A tyrosine stood out from a strand of the target, a bacterial gamma-butyrobetaine hydroxylase-like N-terminal domain-containing protein, offering a partner both an aromatic face and a hydroxyl group. The site around it combined strands and loops, and an 84-residue helical minibinder lay across them. All structures and changes in binding described here were predicted by computation, and none was measured.

Target sequence: MPSVSPQTIDAPDARTVRILWRDAHESRYSSRFLRLSCPCAACVNEWTGERTIRPEEVPDDVRPVSWHLVGNYALSLGFSDGHDTGIYSFELLRNLCPCPACHPSSR

Starting binder: NELERKLEILRLLLEMIKMSNEMIERPNVSEKSKMYFRIVSSEIRRALKDIENRDDVTAQDMLDFYEYMQGRFIKYLELVKAEQ

The two are predicted to dock like this:
């Protein structure tokens, strides 16, 4: 099993995605945060790494409307604003975890 | 044999990048549809870079990713045909 492997992925409310990882760590992400973090080529210039999606383009109330596992590698998310091209690797999702243990600078 | 499987799947992924880039270059494909093919090409490149740095990725993991991307690629081809 990969070292970064989800055990449970769910939506405790309409605007939150929760991942319980196999190492017992828990990550909670707002839907809007995930939408703004989309790694696809429509949201990030692949060549410069610059985010091209702007915060004002994403509704405050955006929520996930679909999700699919891509093997043991990633989570594909579709959002209520119609954007459904993002593939979030589990490594990316773990690195995005906003908790103080994962991101001390986000306190 | 595991390596041979991985190399064959890599070849298929690289071919999908090539086909996606060809769609991007076609003058009669909308900019919206070209973006879908840029996304396919970009996602494959990003996944291959991730795989390069991992020793726990199996040929089956790569095949699952390929099949997912193939489904997307086919869907986007259908969208282009519908625009014609």
């Amino acid at each position: 099993m990969p070292s970064v492997s989800p055990q449970t992925i769910d939506a405790p409310d309409a605007r939150t995605v929760r991942i319980l990882w196999r190492d017992a760590h828990e990550s909670r992400y707002s839907s809007r945060f995930l939408r703004l973090s989309c790694p696809c080529a429509a949201c990030v210039n692949e060549w410069t790494g610059e985010r091209t999606i702007r915060p004002e383009e994403v509704p405050d109330d955006v929520r996930p409307v679909s999700w699919h596992l891509v093997g043991n590698y990633a989570l594909s998310l579709g959002f209520s604003d119609g954007h459904d091209t993002g593939i979030y690797s589990f490594e990316l999702l773990r690195n995005l975890c906003p908790c103080p243990a994962c991101h001390p600078s986000s306190r | 044999n595991e390596l041979e499987r991985k190399l064959e799947i890599l070849r298929l992924l690289l071919e999908m990048i090539k086909m996606s880039n060809e769609m991007i270059e076609r003058p009669n494909v909308s900019e919206k549809s070209k973006m879908y093919f840029r996304i396919v090409s970009s996602e494959i490149r990003r996944a291959l870079k991730d795989i390069e740095n991992r020793d726990d990725v199996t040929a089956q993991d790569m095949l699952d990713f390929y099949e997912y991307m193939q489904g997307r690629f086919i869907k986007y081809l259908e969208l282009v045909k519908a625009e014609q």

That tyrosine, Tyr73, belonged with Val70, Ser76 and Ile87 to the strand portion of the target's site, while loops supplied Pro39 to Ala42, Glu46, Gly71, Asn72, Asp84 and Thr85. The binder's second helix ran from the loop around target Ala41 to Tyr73, and its third covered target Val70 and Ser76. Each mutant was made from, and compared with, the template, meaning the best design up to that point.

The first replacement, M69Y, altered a third-helix methionine that only grazed target Ile87. Introduced into the template, it produced a large loss in predicted binding, and the mutant could not be placed on the target with confidence. A rigid aromatic ring may have been unable to fit where the flexible methionine lay, though no reliable contacts were available to show this.

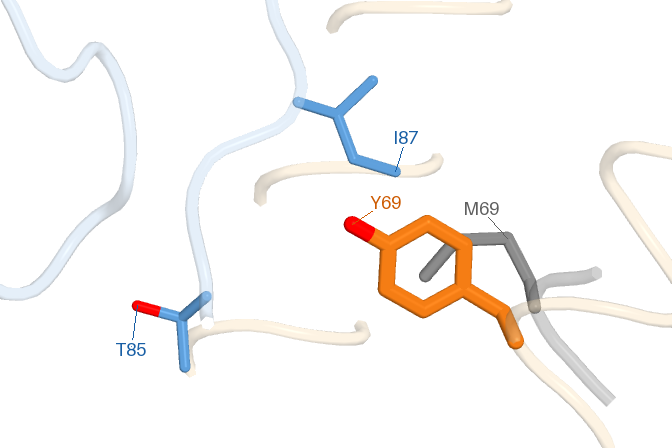
M69Y near target Thr85 and Ile87, with the old side chain in gray, the new one in orange and target residues in blue. Dashes in these pictures mark polar contacts in a single prediction; some don't hold up in repeat predictions, and the text doesn't count them.

On the binder's second helix, Ser42 lay at the fringe of target Ala41 and Glu46. With S42M, predicted binding weakened. The methionine made fuller contact with both residues, and binder Met35 gained contact with target Ala41. The added contacts did not account for the loss, but a long nonpolar side chain may have been a poor neighbor for the glutamate's carboxylate.

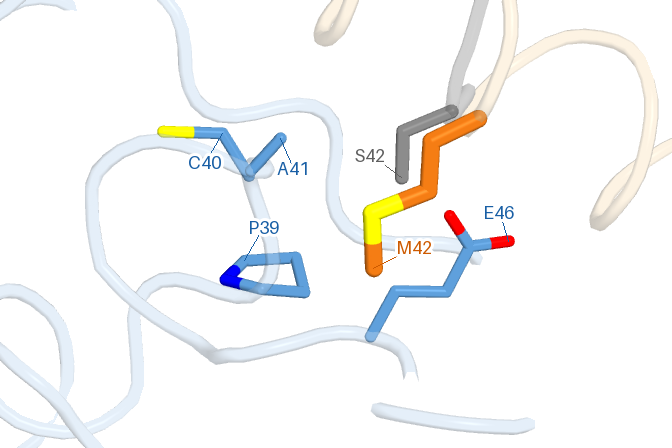
S42M beside target Pro39, Cys40, Ala41 and Glu46.

Binder Ala47 rested its methyl group against target Tyr73. The A47V mutant looked, in the prediction, like a far worse binder than the template. Valine still touched the ring, but binder Asp50 lost its hydrogen bond to that tyrosine and binder Ile39 lost contact with target Cys40. Valine branches close to the backbone and suits helices less well than alanine, so it probably disturbed the seating of the second helix.

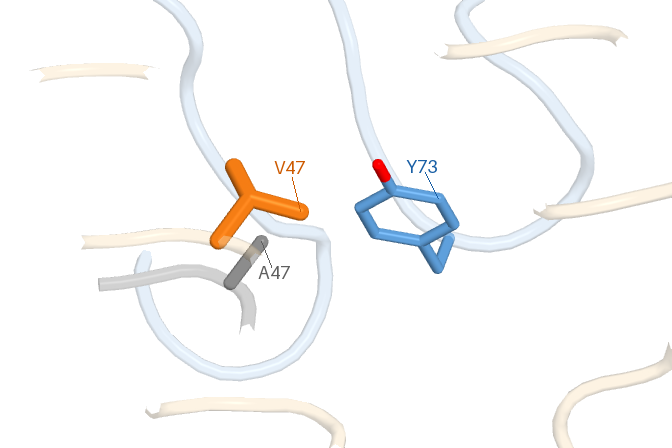
A47V shown with target Tyr73.

S42D returned to the binder serine that lightly touched target Ala41 and Glu46. It appeared to leave predicted affinity much lower, and no dependable arrangement of the complex emerged. Repulsion was a plausible cause, since the replacement would have set a carboxylate beside that of target Glu46.

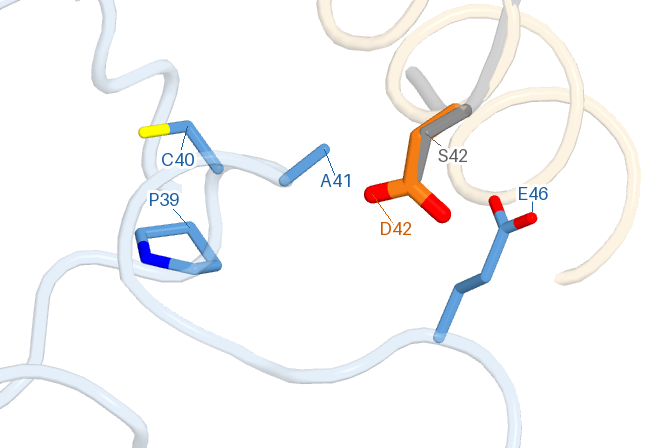
S42D beside target Pro39, Cys40, Ala41 and Glu46.

R46N shortened a second-helix arginine that lay against target Pro39. In the template, it produced a large loss in computed binding, leaving the binder's position uncertain. The methylene groups of arginine can cover a proline ring while the charged tip remains in water or finds a hydrogen bond. Asparagine presumably lacked both the reach and the nonpolar surface.

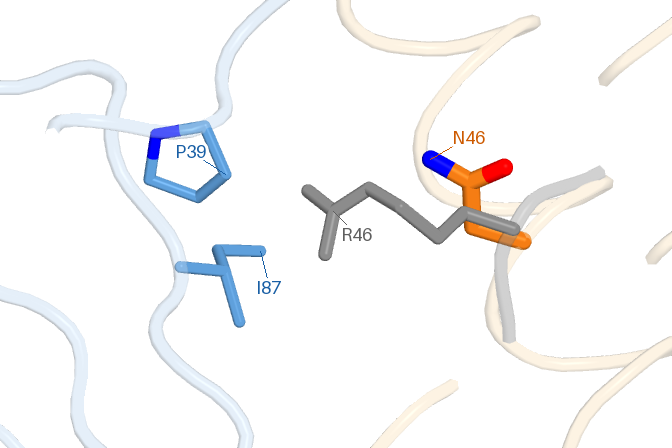
R46N with target Pro39 and Ile87.

A47Y put an aromatic ring in place of the binder methyl group that met target Tyr73. With this replacement, predicted binding improved greatly, and the mutant became the template. The new tyrosine lay against the target's, and binder Asp61 gained a hydrogen bond to target Asn72. The broad ring probably covered more of Tyr73 than alanine could. Because so large a residue was accepted, valine's difficulty seemed to have been one of shape.

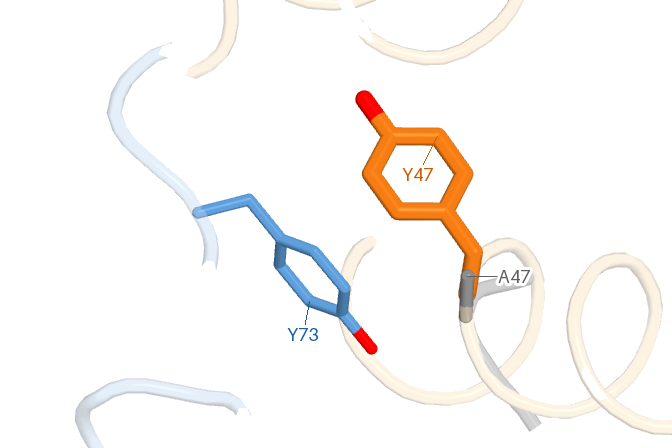
A47Y shown with target Tyr73.

Binder Tyr36, on the second helix, leaned on target Thr85. The Y36W mutant was predicted to be a far worse binder than the template, which now carried Tyr47, and it had no well-defined placement on the target. Aromatic character alone was evidently insufficient. The indole may have been too wide, or the tyrosine hydroxyl may have mattered in a way the contacts did not reveal.

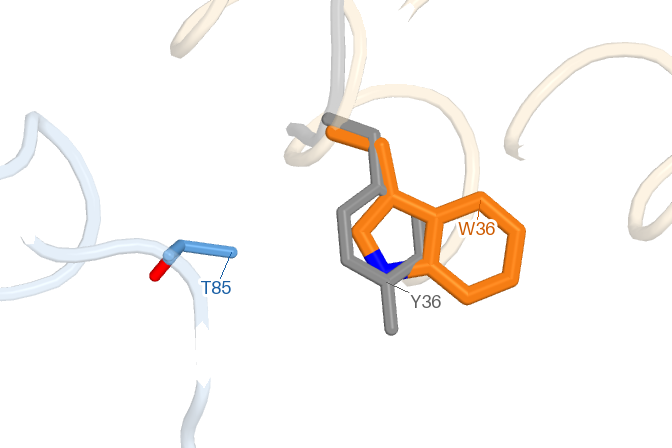
Y36W next to target Thr85.

Lys75, on the template's third helix, formed a salt bridge with target Asp84. K75F seemed to leave modelled affinity much lower. The phenylalanine found no lasting partner on the target, and binder Arg72 lost its hydrogen bond to target Ser76, although binder Tyr68 gained contact with target His68. The likely cost was the exchange of a complementary charge for a hydrophobic ring with nothing to cover.

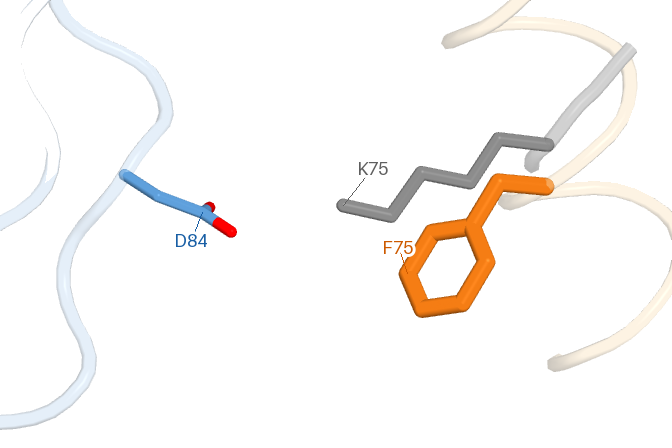
K75F next to target Asp84.

Y68A removed a binder ring that spanned target Val70, Ser76 and Ile87, along with a hydrogen bond to Ser76. Introduced into the template, it produced no net change in predicted binding and was not kept. Alanine scarcely reached Val70, and binder Asp61 lost its hydrogen bond to target Asn72, but binder Met69 settled against target Ile87. That contact may have compensated, or the tyrosine may have contributed less than its many contacts suggested.

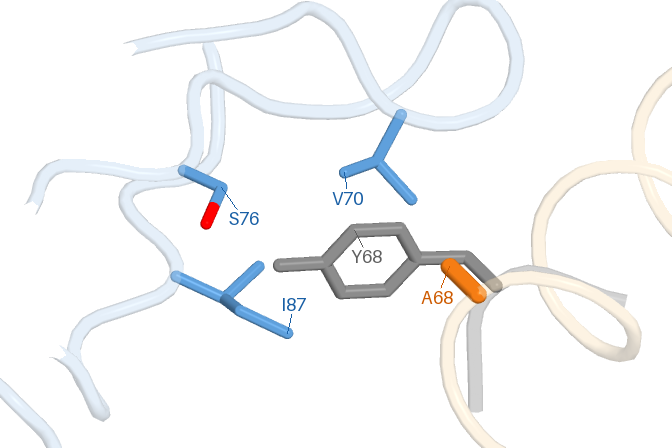
Y68A with target Val70, Ser76 and Ile87.

Binder Ile39 sat between target loops, touching Cys40 and Ala41 in one and Thr85 in another. With I39M, computed binding weakened sharply. Methionine kept those partners and added target Ala42, yet binder Tyr36 parted from target Thr85, binder Arg72 lost its hydrogen bond to target Ser76, and binder Asp50 came near the like charge of target Glu91. Such scattered changes suggested that the longer side chain had shifted the whole binder.

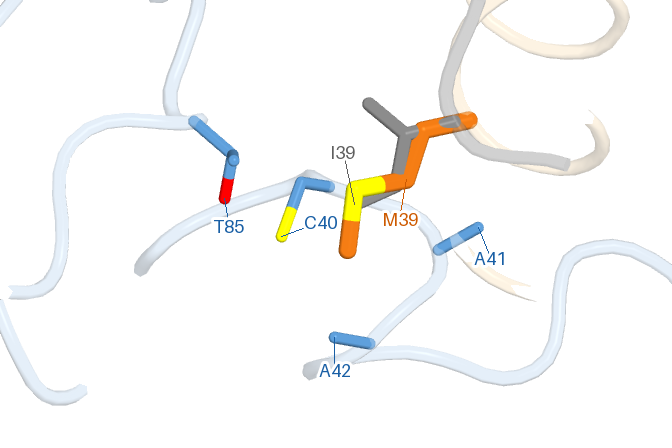
I39M among target Cys40, Ala41, Ala42 and Thr85.

S42P placed a proline within the second helix, where serine had skimmed target Ala41 and Glu46. As modelled, the mutant looked like a much poorer binder than the template. Proline pressed against both residues, but binder Met35 lost target Ala42, and binder Ile39 lost target Cys40 and Ala41. Lacking the amide hydrogen that a helix needs, proline probably distorted the stretch facing this loop.

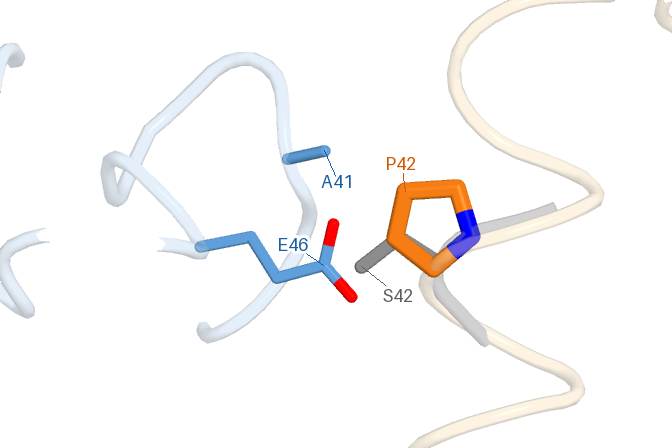
S42P beside target Ala41 and Glu46.

Binder Asp50 both touched target Tyr73 and formed a hydrogen bond with it. D50V appeared to leave predicted affinity about where it was, and the template kept its aspartate. Valine maintained contact with the ring without the hydrogen bond. Binder Asp61 traded its bond to target Asn72 for contact with Gly71, and binder Arg72 lost its bond to target Ser76. Nonpolar contact with the tyrosine may have been worth roughly as much as the polar interactions given up.

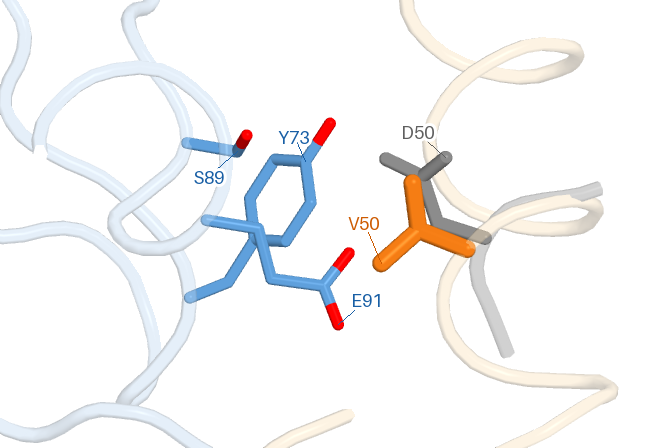
D50V with target Tyr73, Ser89 and Glu91.

R45A truncated the second-helix arginine that formed a salt bridge with target Glu46. Placed in the template, it produced a loss in predicted binding. Alanine made no persistent contact with the target, and the other contacts were unchanged, which made the missing charge pair the simplest explanation.

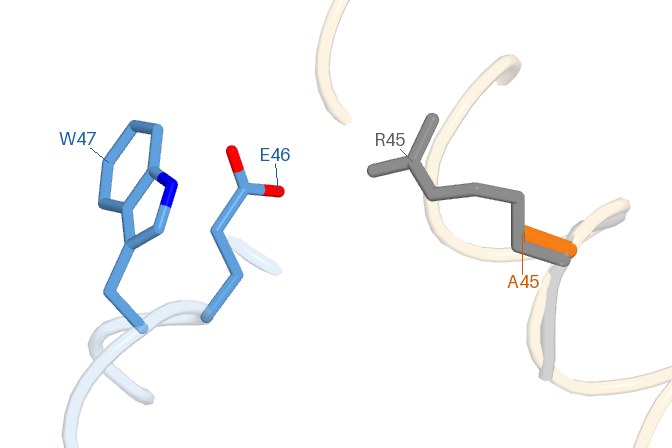
R45A near target Glu46 and Trp47.

Y68N set a small amide where the binder's tyrosine had covered target Val70, Ser76 and Ile87. With this replacement, modelled binding fell steeply. Asparagine touched Val70 and formed a hydrogen bond to target His68, but no longer reached Ser76 or Ile87. Since alanine had been tolerated, lost bulk could hardly be the whole reason. More likely, a polar group was costly to strip of water against this largely nonpolar patch.

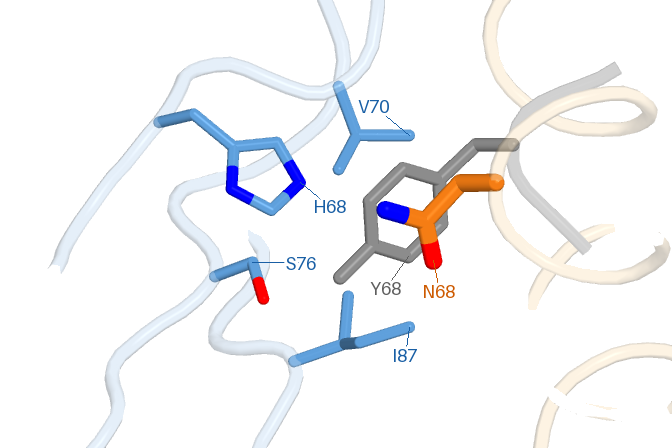
Y68N with target His68, Val70, Ser76 and Ile87.

R45I exchanged the binder arginine paired with target Glu46 for a branched hydrocarbon. The mutant looked like a worse binder than the template in the computed comparison. Isoleucine had no stable partner on the target, and hydrogen bonds were lost from binder Asp61 to target Asn72 and from binder Arg72 to target Ser76. Taken with the alanine mutant, this implied that nonpolar bulk could not stand in for the arginine's charge and reach.

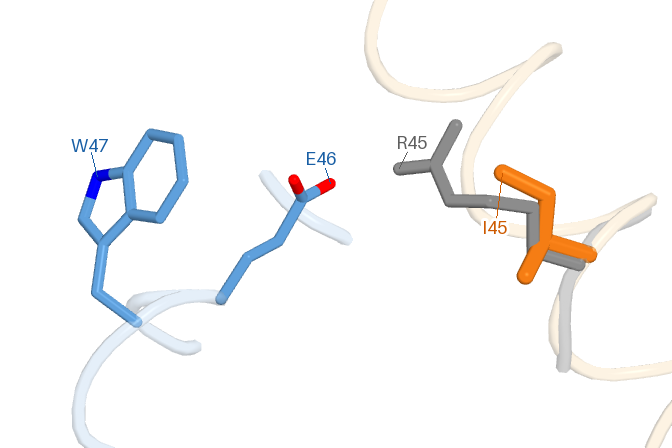
R45I near target Glu46 and Trp47.

Y68F removed only the hydroxyl from the binder tyrosine that lay over target Val70 and Ile87 and hydrogen-bonded to Ser76. It seemed to leave predicted affinity higher, and Phe68 joined Tyr47 in the template. The ring kept the same target partners, without the hydrogen bond. The patch apparently preferred a wholly nonpolar group, perhaps because the hydroxyl's bond had not repaid the cost of leaving water. Such a penalty would also help explain why alanine had matched tyrosine while asparagine fell far short.

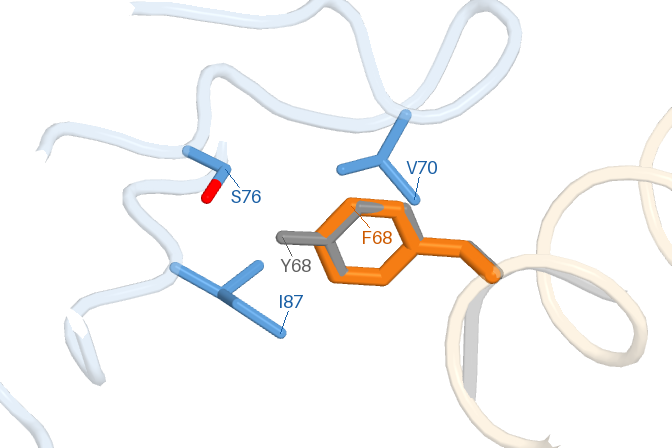
Y68F with target Val70, Ser76 and Ile87.

E43A trimmed a second-helix glutamate that lay against target Ile87. Introduced into the template, it produced a gain in predicted binding and was carried forward. Alanine itself only brushed Ile87, but binder Met69 now rested on that residue. Binder Arg72 gave up its contacts with target Thr85 and Ile87, including a hydrogen bond to the Thr85 backbone. The gain probably came from removing a charge from a hydrophobic surface and letting methionine cover it.

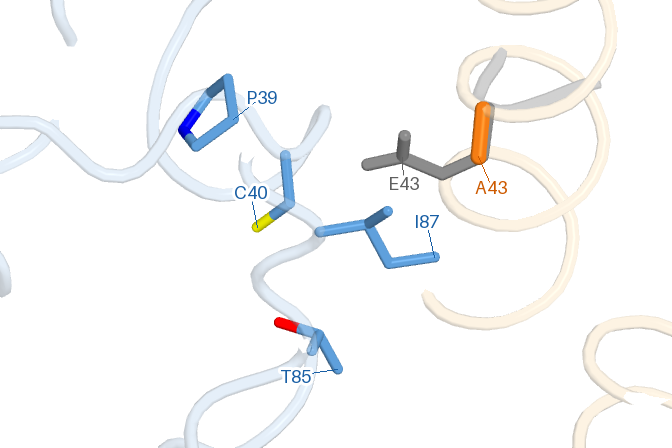
E43A among target Pro39, Cys40, Thr85 and Ile87.

The best design of the series was A47Y/Y68F/E43A. It was predicted to bind far better than the starting binder, and its interface was modelled with confidence.

Final binder: NELERKLEILRLLLEMIKMSNEMIERPNVSEKSKMYFRIVSSAIRRYLKDIENRDDVTAQDMLDFYEFMQGRFIKYLELVKAEQ

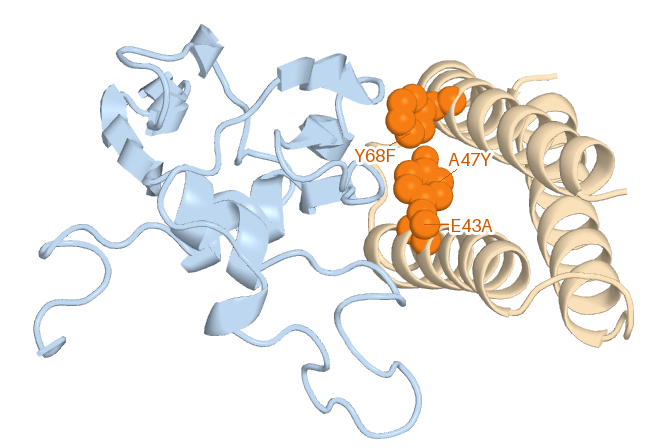
The whole final complex, with the target in pale blue, the binder in pale orange and the side chains of A47Y/Y68F/E43A as orange spheres.

Over the target's strands, the predictions favored aromatic and nonpolar side chains: tyrosine at binder position 47 against target Tyr73, phenylalanine at 68 across target Val70, Ser76 and Ile87, and alanine at 43 with methionine at 69 around that same isoleucine. Binder Phe65 also lay against target Val70 and Tyr73, though it was never varied. Position 50 accepted either aspartate or valine.

Along the target's loops, the predictions favored close fit and complementary charge. The preferred binder residues were Tyr36 against target Thr85, Ile39 between Thr85 and the Cys40 loop, and Arg46 over target Pro39. A small, neutral Ser42 suited target Glu46, forming a hydrogen bond with it in the final complex, while binder Arg45 and Lys75 paired with target Glu46 and Asp84, respectively.

The binder replacements to avoid, by the same predictions, were valine at 47, asparagine at 46 or 68, longer or bulkier residues at 36, 39, 42 and 69, an acid or a proline at 42, and nonpolar residues in place of either salt bridge. Additional contacts were a poor guide by themselves, and predicted binding seemed to depend more on whether each side chain matched the shape and polarity of the surface it faced.